The starting design was a 69-residue minibinder whose three helices lay against the strands and loops of a RimM N-terminal domain-containing protein from a Gemmatimonadota bacterium. All structures and binding effects described here came from computation, not measurement.

Target sequence: MAREGRDADRYGALAPQEGRRTRQINASARDARRVVGRLRKPHGQHGEVAVFPLVEKPGTVFVPKARLYVLDEDRKVVAGPLVIARRRSYHREWLLGFEGVTSREAVEAWRDQLVAVDE

Starting binder sequence: RRPDFGEDAEALYEYLDETEDYDEQGRGSAEIHRIAEARGYRLEDMAQDEATRIQEDAAREYLRRRAAQ

Predicted complex (target, then binder):
Amino acid sequence: MAREGRDADRYGALAPQEGRRTRQINASARDARRVVGRLRKPHGQHGEVAVFPLVEKPGTVFVPKARLYVLDEDRKVVAGPLVIARRRSYHREWLLGFEGVTSREAVEAWRDQLVAVDE
Amino acid sequence: RRPDFGEDAEALYEYLDETEDYDEQGRGSAEIHRIAEARGYRLEDMAQDEATRIQEDAAREYLRRRAAQ
Repeated sequence: MAREGRDADRYGALAPQEGRRTRQINASARDARRVVGRLRKPHGQHGEVAVFPLVEKPGTVFVPKARLYVLDEDRKVVAGPLVIARRRSYHREWLLGFEGVTSREAVEAWRDQLVAVDE
Repeated sequence: RRPDFGEDAEALYEYLDETEDYDEQGRGSAEIHRIAEARGYRLEDMAQDEATRIQEDAAREYLRRRAAQ
């Protein structure tokens, strides 16, 4: 009775509805985006946001010129590409500013959304 | 009252978030980062848990300076 997530079996009934290998082919072909953080809230008055990283080395991801996309819970892109212009670490979060995004109101709708990079 | 966050970066972060809650000026976060840099650290180049400890110490200094005003 195997129950590993992408466990290579499923047997019996198991179920492939679980992460079986069959689905990975389509996922890698269509959804190239990788979630790298959660945009928790606006920060400051000038369009910066606090992003909680969901990767182990965020300093290699949240770099100037990197392109981020904001996704809703259905994984649809609701904003982006957002091009990082400024970044700094703050506790367990990163404070990011983006080219052309200069007001708190411009980023308020992205509260609690995920951010992803294109690969 | 001035909390002691000796064990948990999230508790310290929650406290800081409340103290800058009203308009999120960003001045406190910038000063905390500046204190850490003045102590010789580049937080982006460090392992996250080590950066968190350095930032906690800087945040305590920031709060200490504010309490003296």

On helix 1, E10 formed a salt bridge with target R92, D17 paired with target R40 and K41, and Y13 rested against target H91. On helix 2, S29 hydrogen-bonded to target H43 and touched Y90. Loop residue E44 lay against target R87 and W94. On helix 3, Q55 met target Y90 and H91 and hydrogen-bonded to the backbone of S89 and H91. Each trial altered the best design so far, called the template.

The first trial combined Q25A, S29F and Q48F. Q25 had grazed target G44 and Q45, S29 had bonded to target H43, and Q48 had brushed target P58, H91, R92 and W94. Predicted binding worsened, and no reliable pose emerged. Phenylalanine could not supply serine's hydrogen bond, which may have contributed.

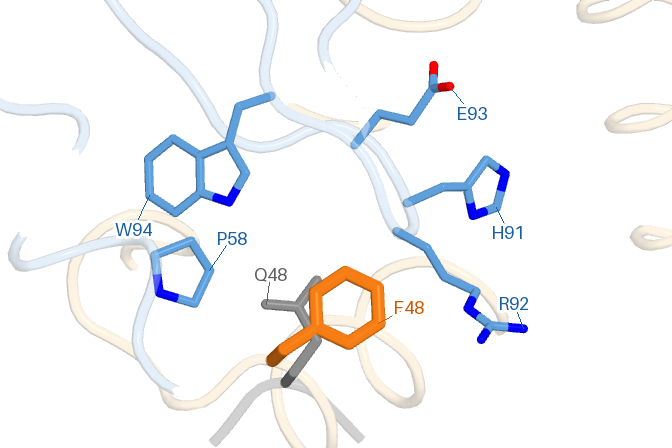
Q48F near target P58, H91, R92 and W94, overlaid on the earlier pose, with the old side chain gray, the new one orange and target residues blue. The close-ups each come from a single predicted structure, whose polar contacts are dashed; only those that persist from model to model count as bonds in the text.

Trial 2 introduced A9D, A30E and Q48G. The alanines had lightly touched target R92 and R88, respectively, and Q48 had sat near target W94. The modelled hold was neither tighter nor looser, so the template stayed. The pose differed, however: D9 paired with target R40 and R92 while approaching the like-charged E93, E30 met target K57, and the G48 backbone bonded to target R38. One set of contacts had apparently replaced another of similar worth.

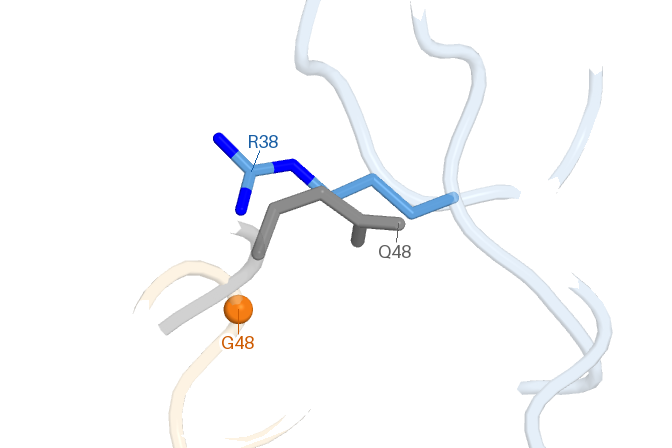
Q48G beside target R38, with the old binder laid onto the new pose.

Trial 3 joined Q25A and Q48F, both at lightly contacting positions, with Q55F, where glutamine had bonded to the target backbone at S89 and H91. The result was a predicted loss of affinity, with no dependable pose. Removing three amides probably sacrificed hydrogen bonding that nonpolar side chains could not replace.

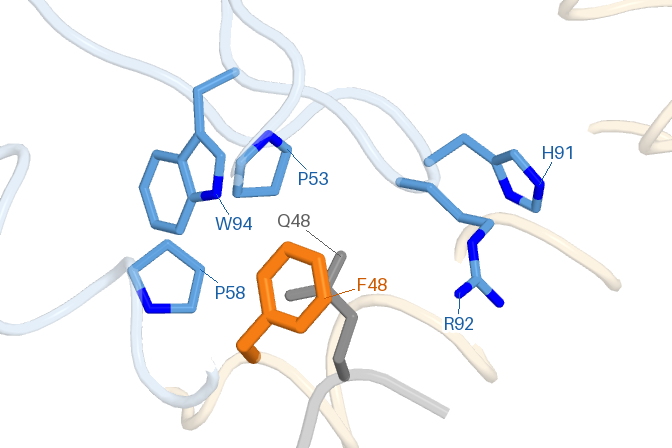
Q48F among target P53, P58, H91, R92 and W94.

Trial 4 made L12Q and D23E. L12 had no lasting target contact, and D23 had only skimmed target Q45 and R104. Computed binding worsened, and the binder's placement became uncertain. The contacts did not explain this, although losing a leucine might have disturbed the binder's own packing.

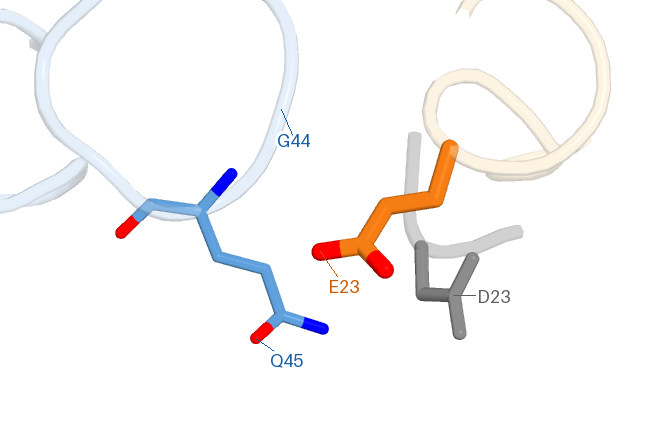
D23E near target G44 and Q45, overlaid on the earlier pose.

Trial 5 brought together E10Y, Q25Y and Q48I. E10 had paired with target R92, whereas both glutamines had made glancing contacts. The predicted hold was looser, and no pose could be trusted. Replacing an acid and two amides with more hydrophobic groups plausibly suited this basic surface poorly.

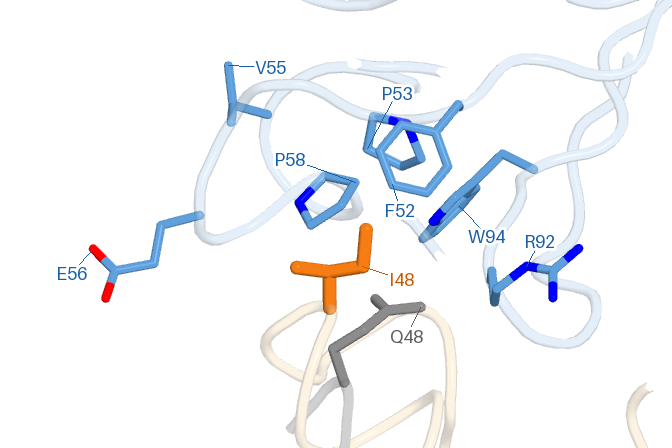
Q48I near target F52, P53, P58, R92 and W94.

Trial 6 paired Y13W with A30S. Y13 had leaned on target H91, and A30 had just reached target R88. Predicted affinity rose, and this variant became the template. W13 covered both target Y90 and H91, while S30 remained a marginal contact. Binder D21 gained salt bridges to target K41 and R104 and a backbone hydrogen bond to target G44, though E10 lost its salt bridge. The broader indole ring may have fitted the two target rings better, but neither substitution was tested alone.

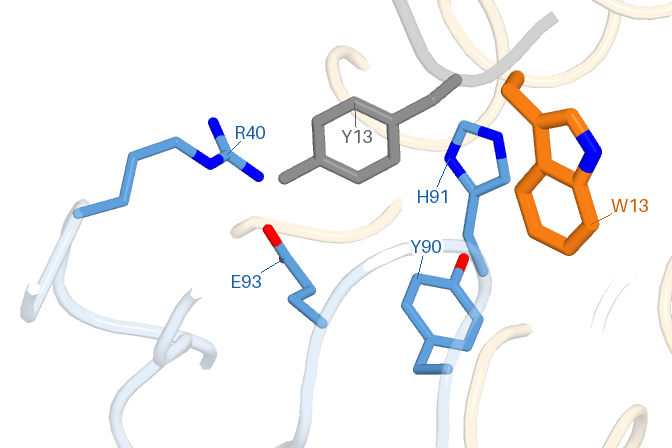
Y13W with target R40, Y90, H91 and E93.

Trial 7 applied W13Y, E20N and E24D. W13 had covered target Y90 and H91, E20 had brushed target H43, G44 and Y90, and E24 had grazed target H46. Binding was predicted to worsen. Y13 still met both rings and binder T52 gained packing against target H91, but N20 no longer reached target G44, and D24 had no persistent contact. Three smaller side chains may together have covered the target less well.

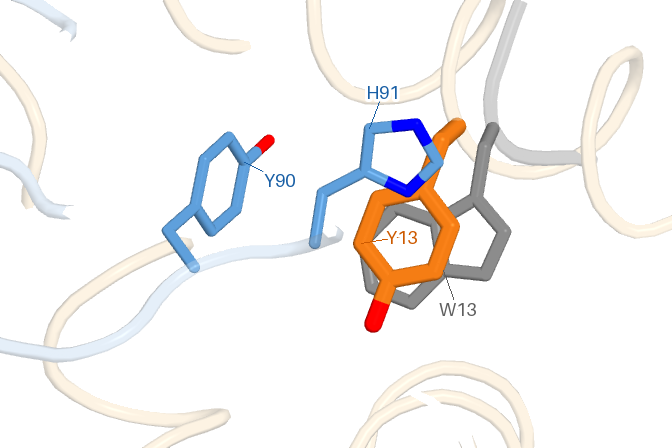
W13Y against target Y90 and H91.

Trial 8 tested D17E and H33Y. D17 had bridged target R40 and K41, and H33 had lain against target R88. The computed hold loosened. Y33 kept its contact, but E17 paired only with R40. Binder D21 also lost its links to target G44 and R104, and Q48 its hydrogen bond to target W94. Since the charge at position 17 was conserved, the acid's reach may have mattered.

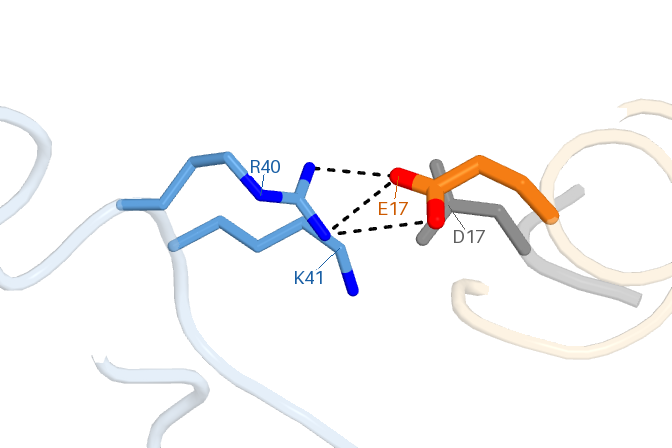
D17E beside target R40 and K41.

Trial 9 combined D17Y, at the same salt-bridging aspartate, with S29H, where serine had bonded to target H43 and R88 and touched Y90. A large loss of affinity was predicted, without a credible pose. Two compact polar residues had become rings, probably costing charge pairing and crowding the interface.

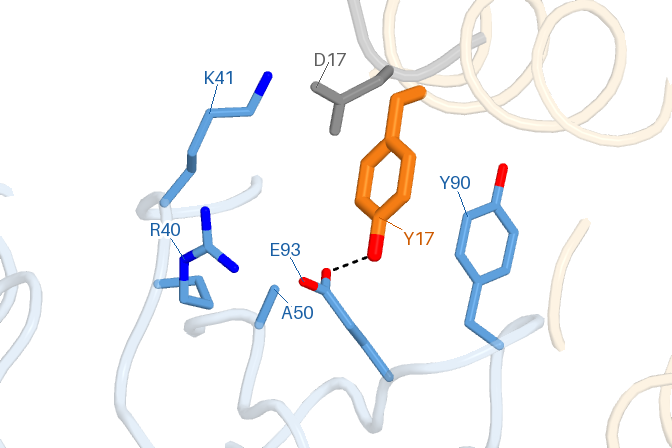
D17Y among target R40, K41, Y90 and E93.

Trial 10 made L16Y, D21M and E44T. L16 had grazed target Y90, D21 had linked target K41, G44 and R104, and E44 had rested on target R87 and W94. Modelled binding worsened sharply, leaving the pose unresolved. Removing two acids from beside basic target residues was a plausible cause.

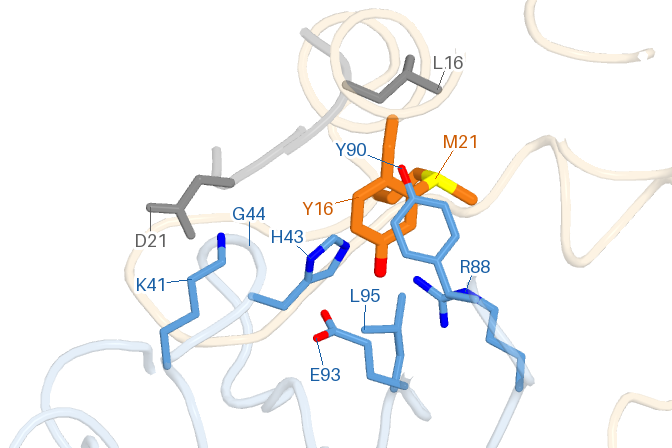
D21M and L16Y near target K41, H43, G44 and Y90, overlaid on the earlier pose.

Trial 11 placed Q48F and A51L on helix 3. In this template Q48 had bonded to target W94 and the H91 backbone, while A51 had skimmed target S89. The predicted hold was much looser, with no reliable placement. Phenylalanine could not reproduce the amide's bonds, and both larger side chains may have lacked room.

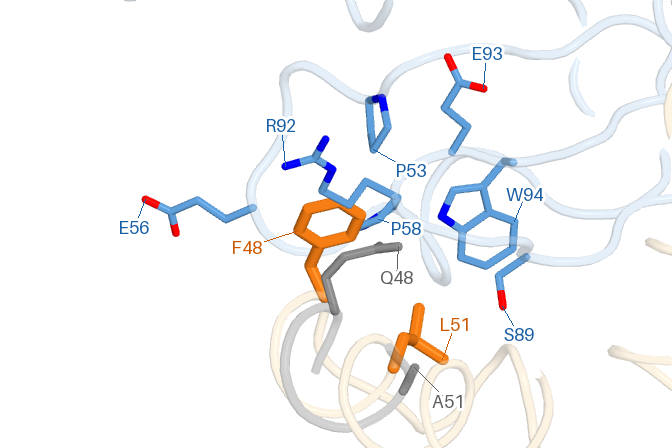
Q48F and A51L near target P58, S89, R92 and W94.

Trial 12 coupled W13H with Q48R, altering both the ring against target Y90 and H91 and the amide bonded to target W94. Predicted affinity fell steeply, and no convincing pose remained. Histidine offered less packing surface, and arginine may have been repelled by nearby target R92.

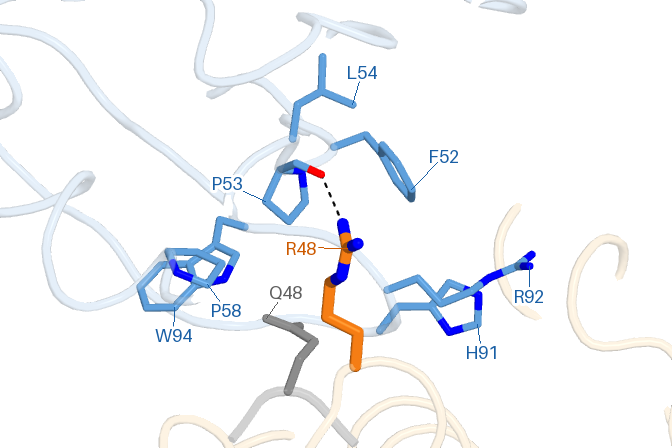
Q48R among target P53, P58, H91, R92 and W94.

Trial 13 comprised W13Y, H33E and T52D. The old residues had met, respectively, the target's Y90 and H91 rings, R88, and the H91 backbone. Computed binding became far worse, and the pose was uncertain. Extra negative charge was evidently no guarantee on a basic surface, perhaps because local packing and hydrogen bonding suffered.

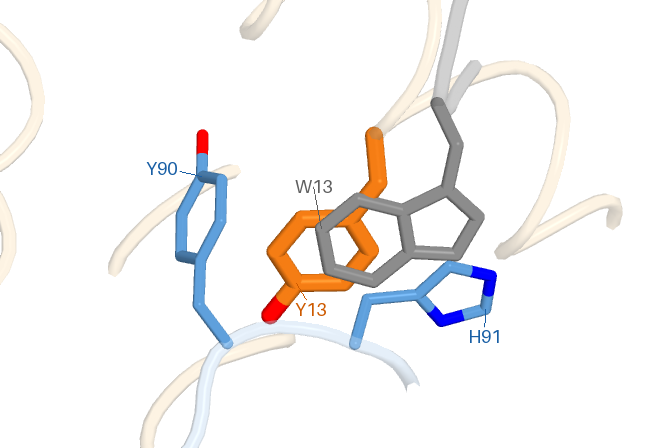
W13Y beside target Y90 and H91.

Trial 14 introduced G26D, E44A and T52N. G26 had made no stable contact, E44 had lain on target R87 and W94, and T52 had bonded to the target H91 backbone. The modelled hold was far tighter, making this the new template. D26 touched target G44 despite the nearby acid of target E48, A44 kept both packing partners, and N52 rested on target R92. Binder E10, D17 and Y22 gained contacts with target H91, K41 and G44, respectively, while D21 lost its links. Replacing flexible glycine may have steadied helix 2, though this trial alone could not assign credit.

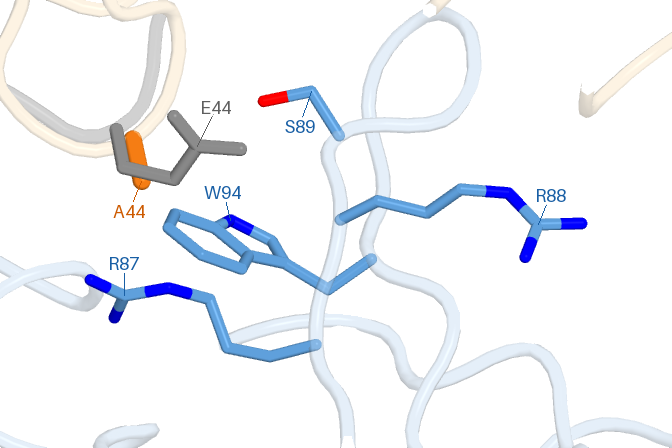
E44A with target R87, R88, S89 and W94.

Trial 15 made D23E and S30D, at residues that had hydrogen-bonded to target Q45 and R88, respectively. Predicted affinity stayed about level, and the template was retained. D30 formed a salt bridge with target R88 but approached target E48, E23 only grazed target Q45, and E10 lost its bond to target H91. Gains and costs apparently cancelled.

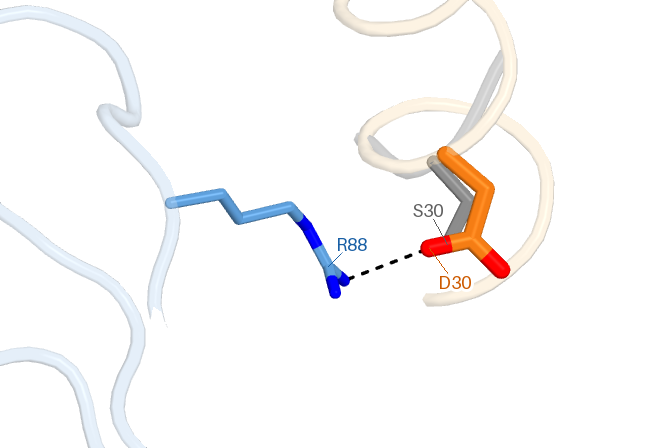
S30D beside target R88.

Trial 16 paired W13F with Q55H. W13 had covered target Y90 and H91, and Q55 had touched target S89 and H91, bonding to the latter's backbone. Predicted binding held, and neither substitution was kept. F13 met both rings, while H55 packed along target S89 to H91 and bonded to the backbone at each end. With neighbouring contacts both gained and lost, the replacements seemed to do comparable work.

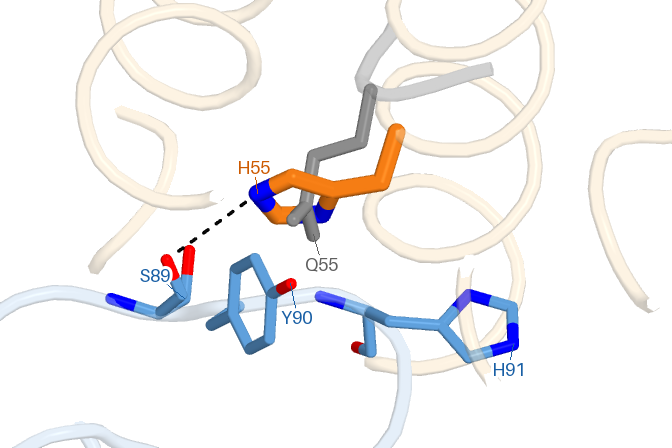
Q55H along target S89, Y90 and H91.

Trial 17 combined W13L, again at the target's paired rings, with Y22E, where tyrosine had lain across target G44, Q45 and R104. The computed hold was much looser. The pose shifted, L13 moved to target R92, and D17 exchanged its salt bridge with target R40 for one with R92. E22 engaged target H43, G44 and R104, but this apparently could not compensate for losing two aromatic surfaces.

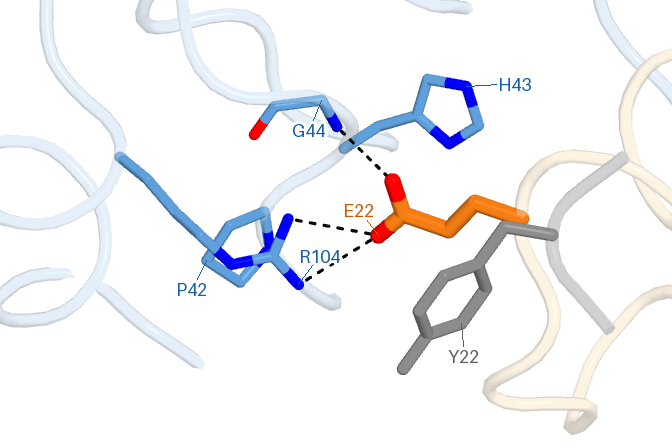
Y22E near target P42, H43, G44 and R104, with the old binder laid onto the new pose.

Trial 18 made the reversions A44E and N52T. A44 had touched target R87 and W94, and N52 target R92. A gain in affinity was predicted, and the variant became the template. E44 added packing against target R88 and a bond to the S89 backbone, T52 regained the target H91 backbone, and Q48 bonded to target W94 and the R92 backbone. These hydrogen bonds probably explained the gain. The design now differed from the trial 6 template only by G26D, isolating that substitution as the source of the large predicted advance between them.

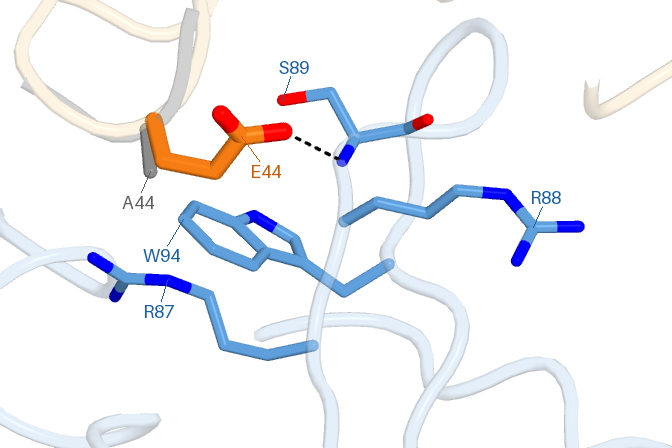
A44E with target R87, R88, S89 and W94.

Trial 19 gathered W13F, S30D and Q55H. W13 had covered target Y90 and H91, S30 had bonded to target R88, and Q55 had lain along target S89 to H91. Modelled binding remained about the same, so the template stood. F13 preserved the packing, D30 paired with target R88, and H55 added a bond to the target S89 backbone. Other contacts formed with target K41 and H91, but binder S29 and E44 lost theirs with target R88, and L43 with target S89, suggesting an even exchange.

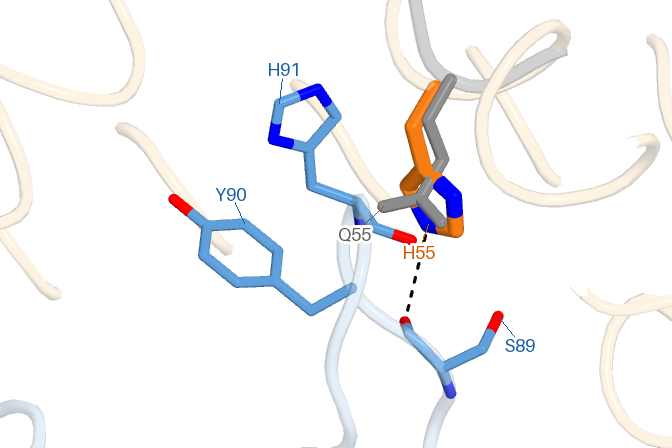
Q55H near target S89, Y90 and H91, with the old binder laid onto the new pose.

The best design was therefore that of trial 18, carrying Y13W, G26D and A30S. It had a confidently modelled interface and was predicted to bind far better than the start.

Final binder sequence: RRPDFGEDAEALWEYLDETEDYDEQDRGSSEIHRIAEARGYRLEDMAQDEATRIQEDAAREYLRRRAAQ

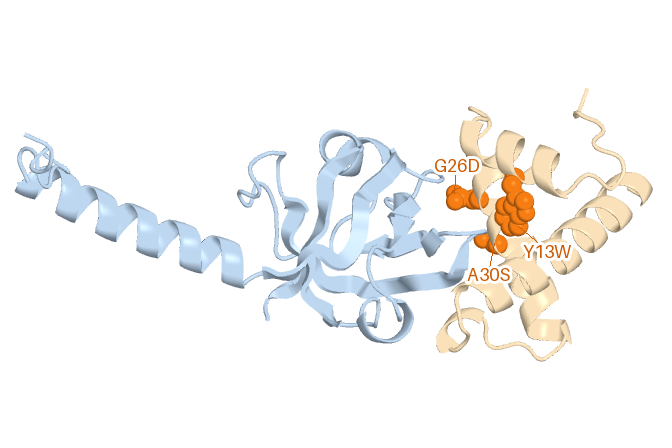
The whole final complex, with the target pale blue, the binder pale orange and side chains that differ from the start as orange spheres.

For this target, the predictions favored an aromatic residue at binder position 13, tryptophan or phenylalanine, against target Y90 and H91. They also favored well-placed acids: E10 at target R92, D17 at target R40 and K41, E18 at target K41, and E44 beside target R87 and R88. On helix 2, aspartate was preferred to glycine at position 26, joining Y22, D23 and Q25 at the target loop around G44, while the small polar S29 and S30 engaged target R88. Helix 3 did best with hydrogen-bonding side chains along target S89 to W94, namely Q48, T52 and glutamine or histidine at 55. The changes to avoid, all judged in combination with others, were bulky hydrophobic or positive residues at 48, rings at 17 and 29, leucine or histidine at 13, and removal of acids facing the target's basic residues.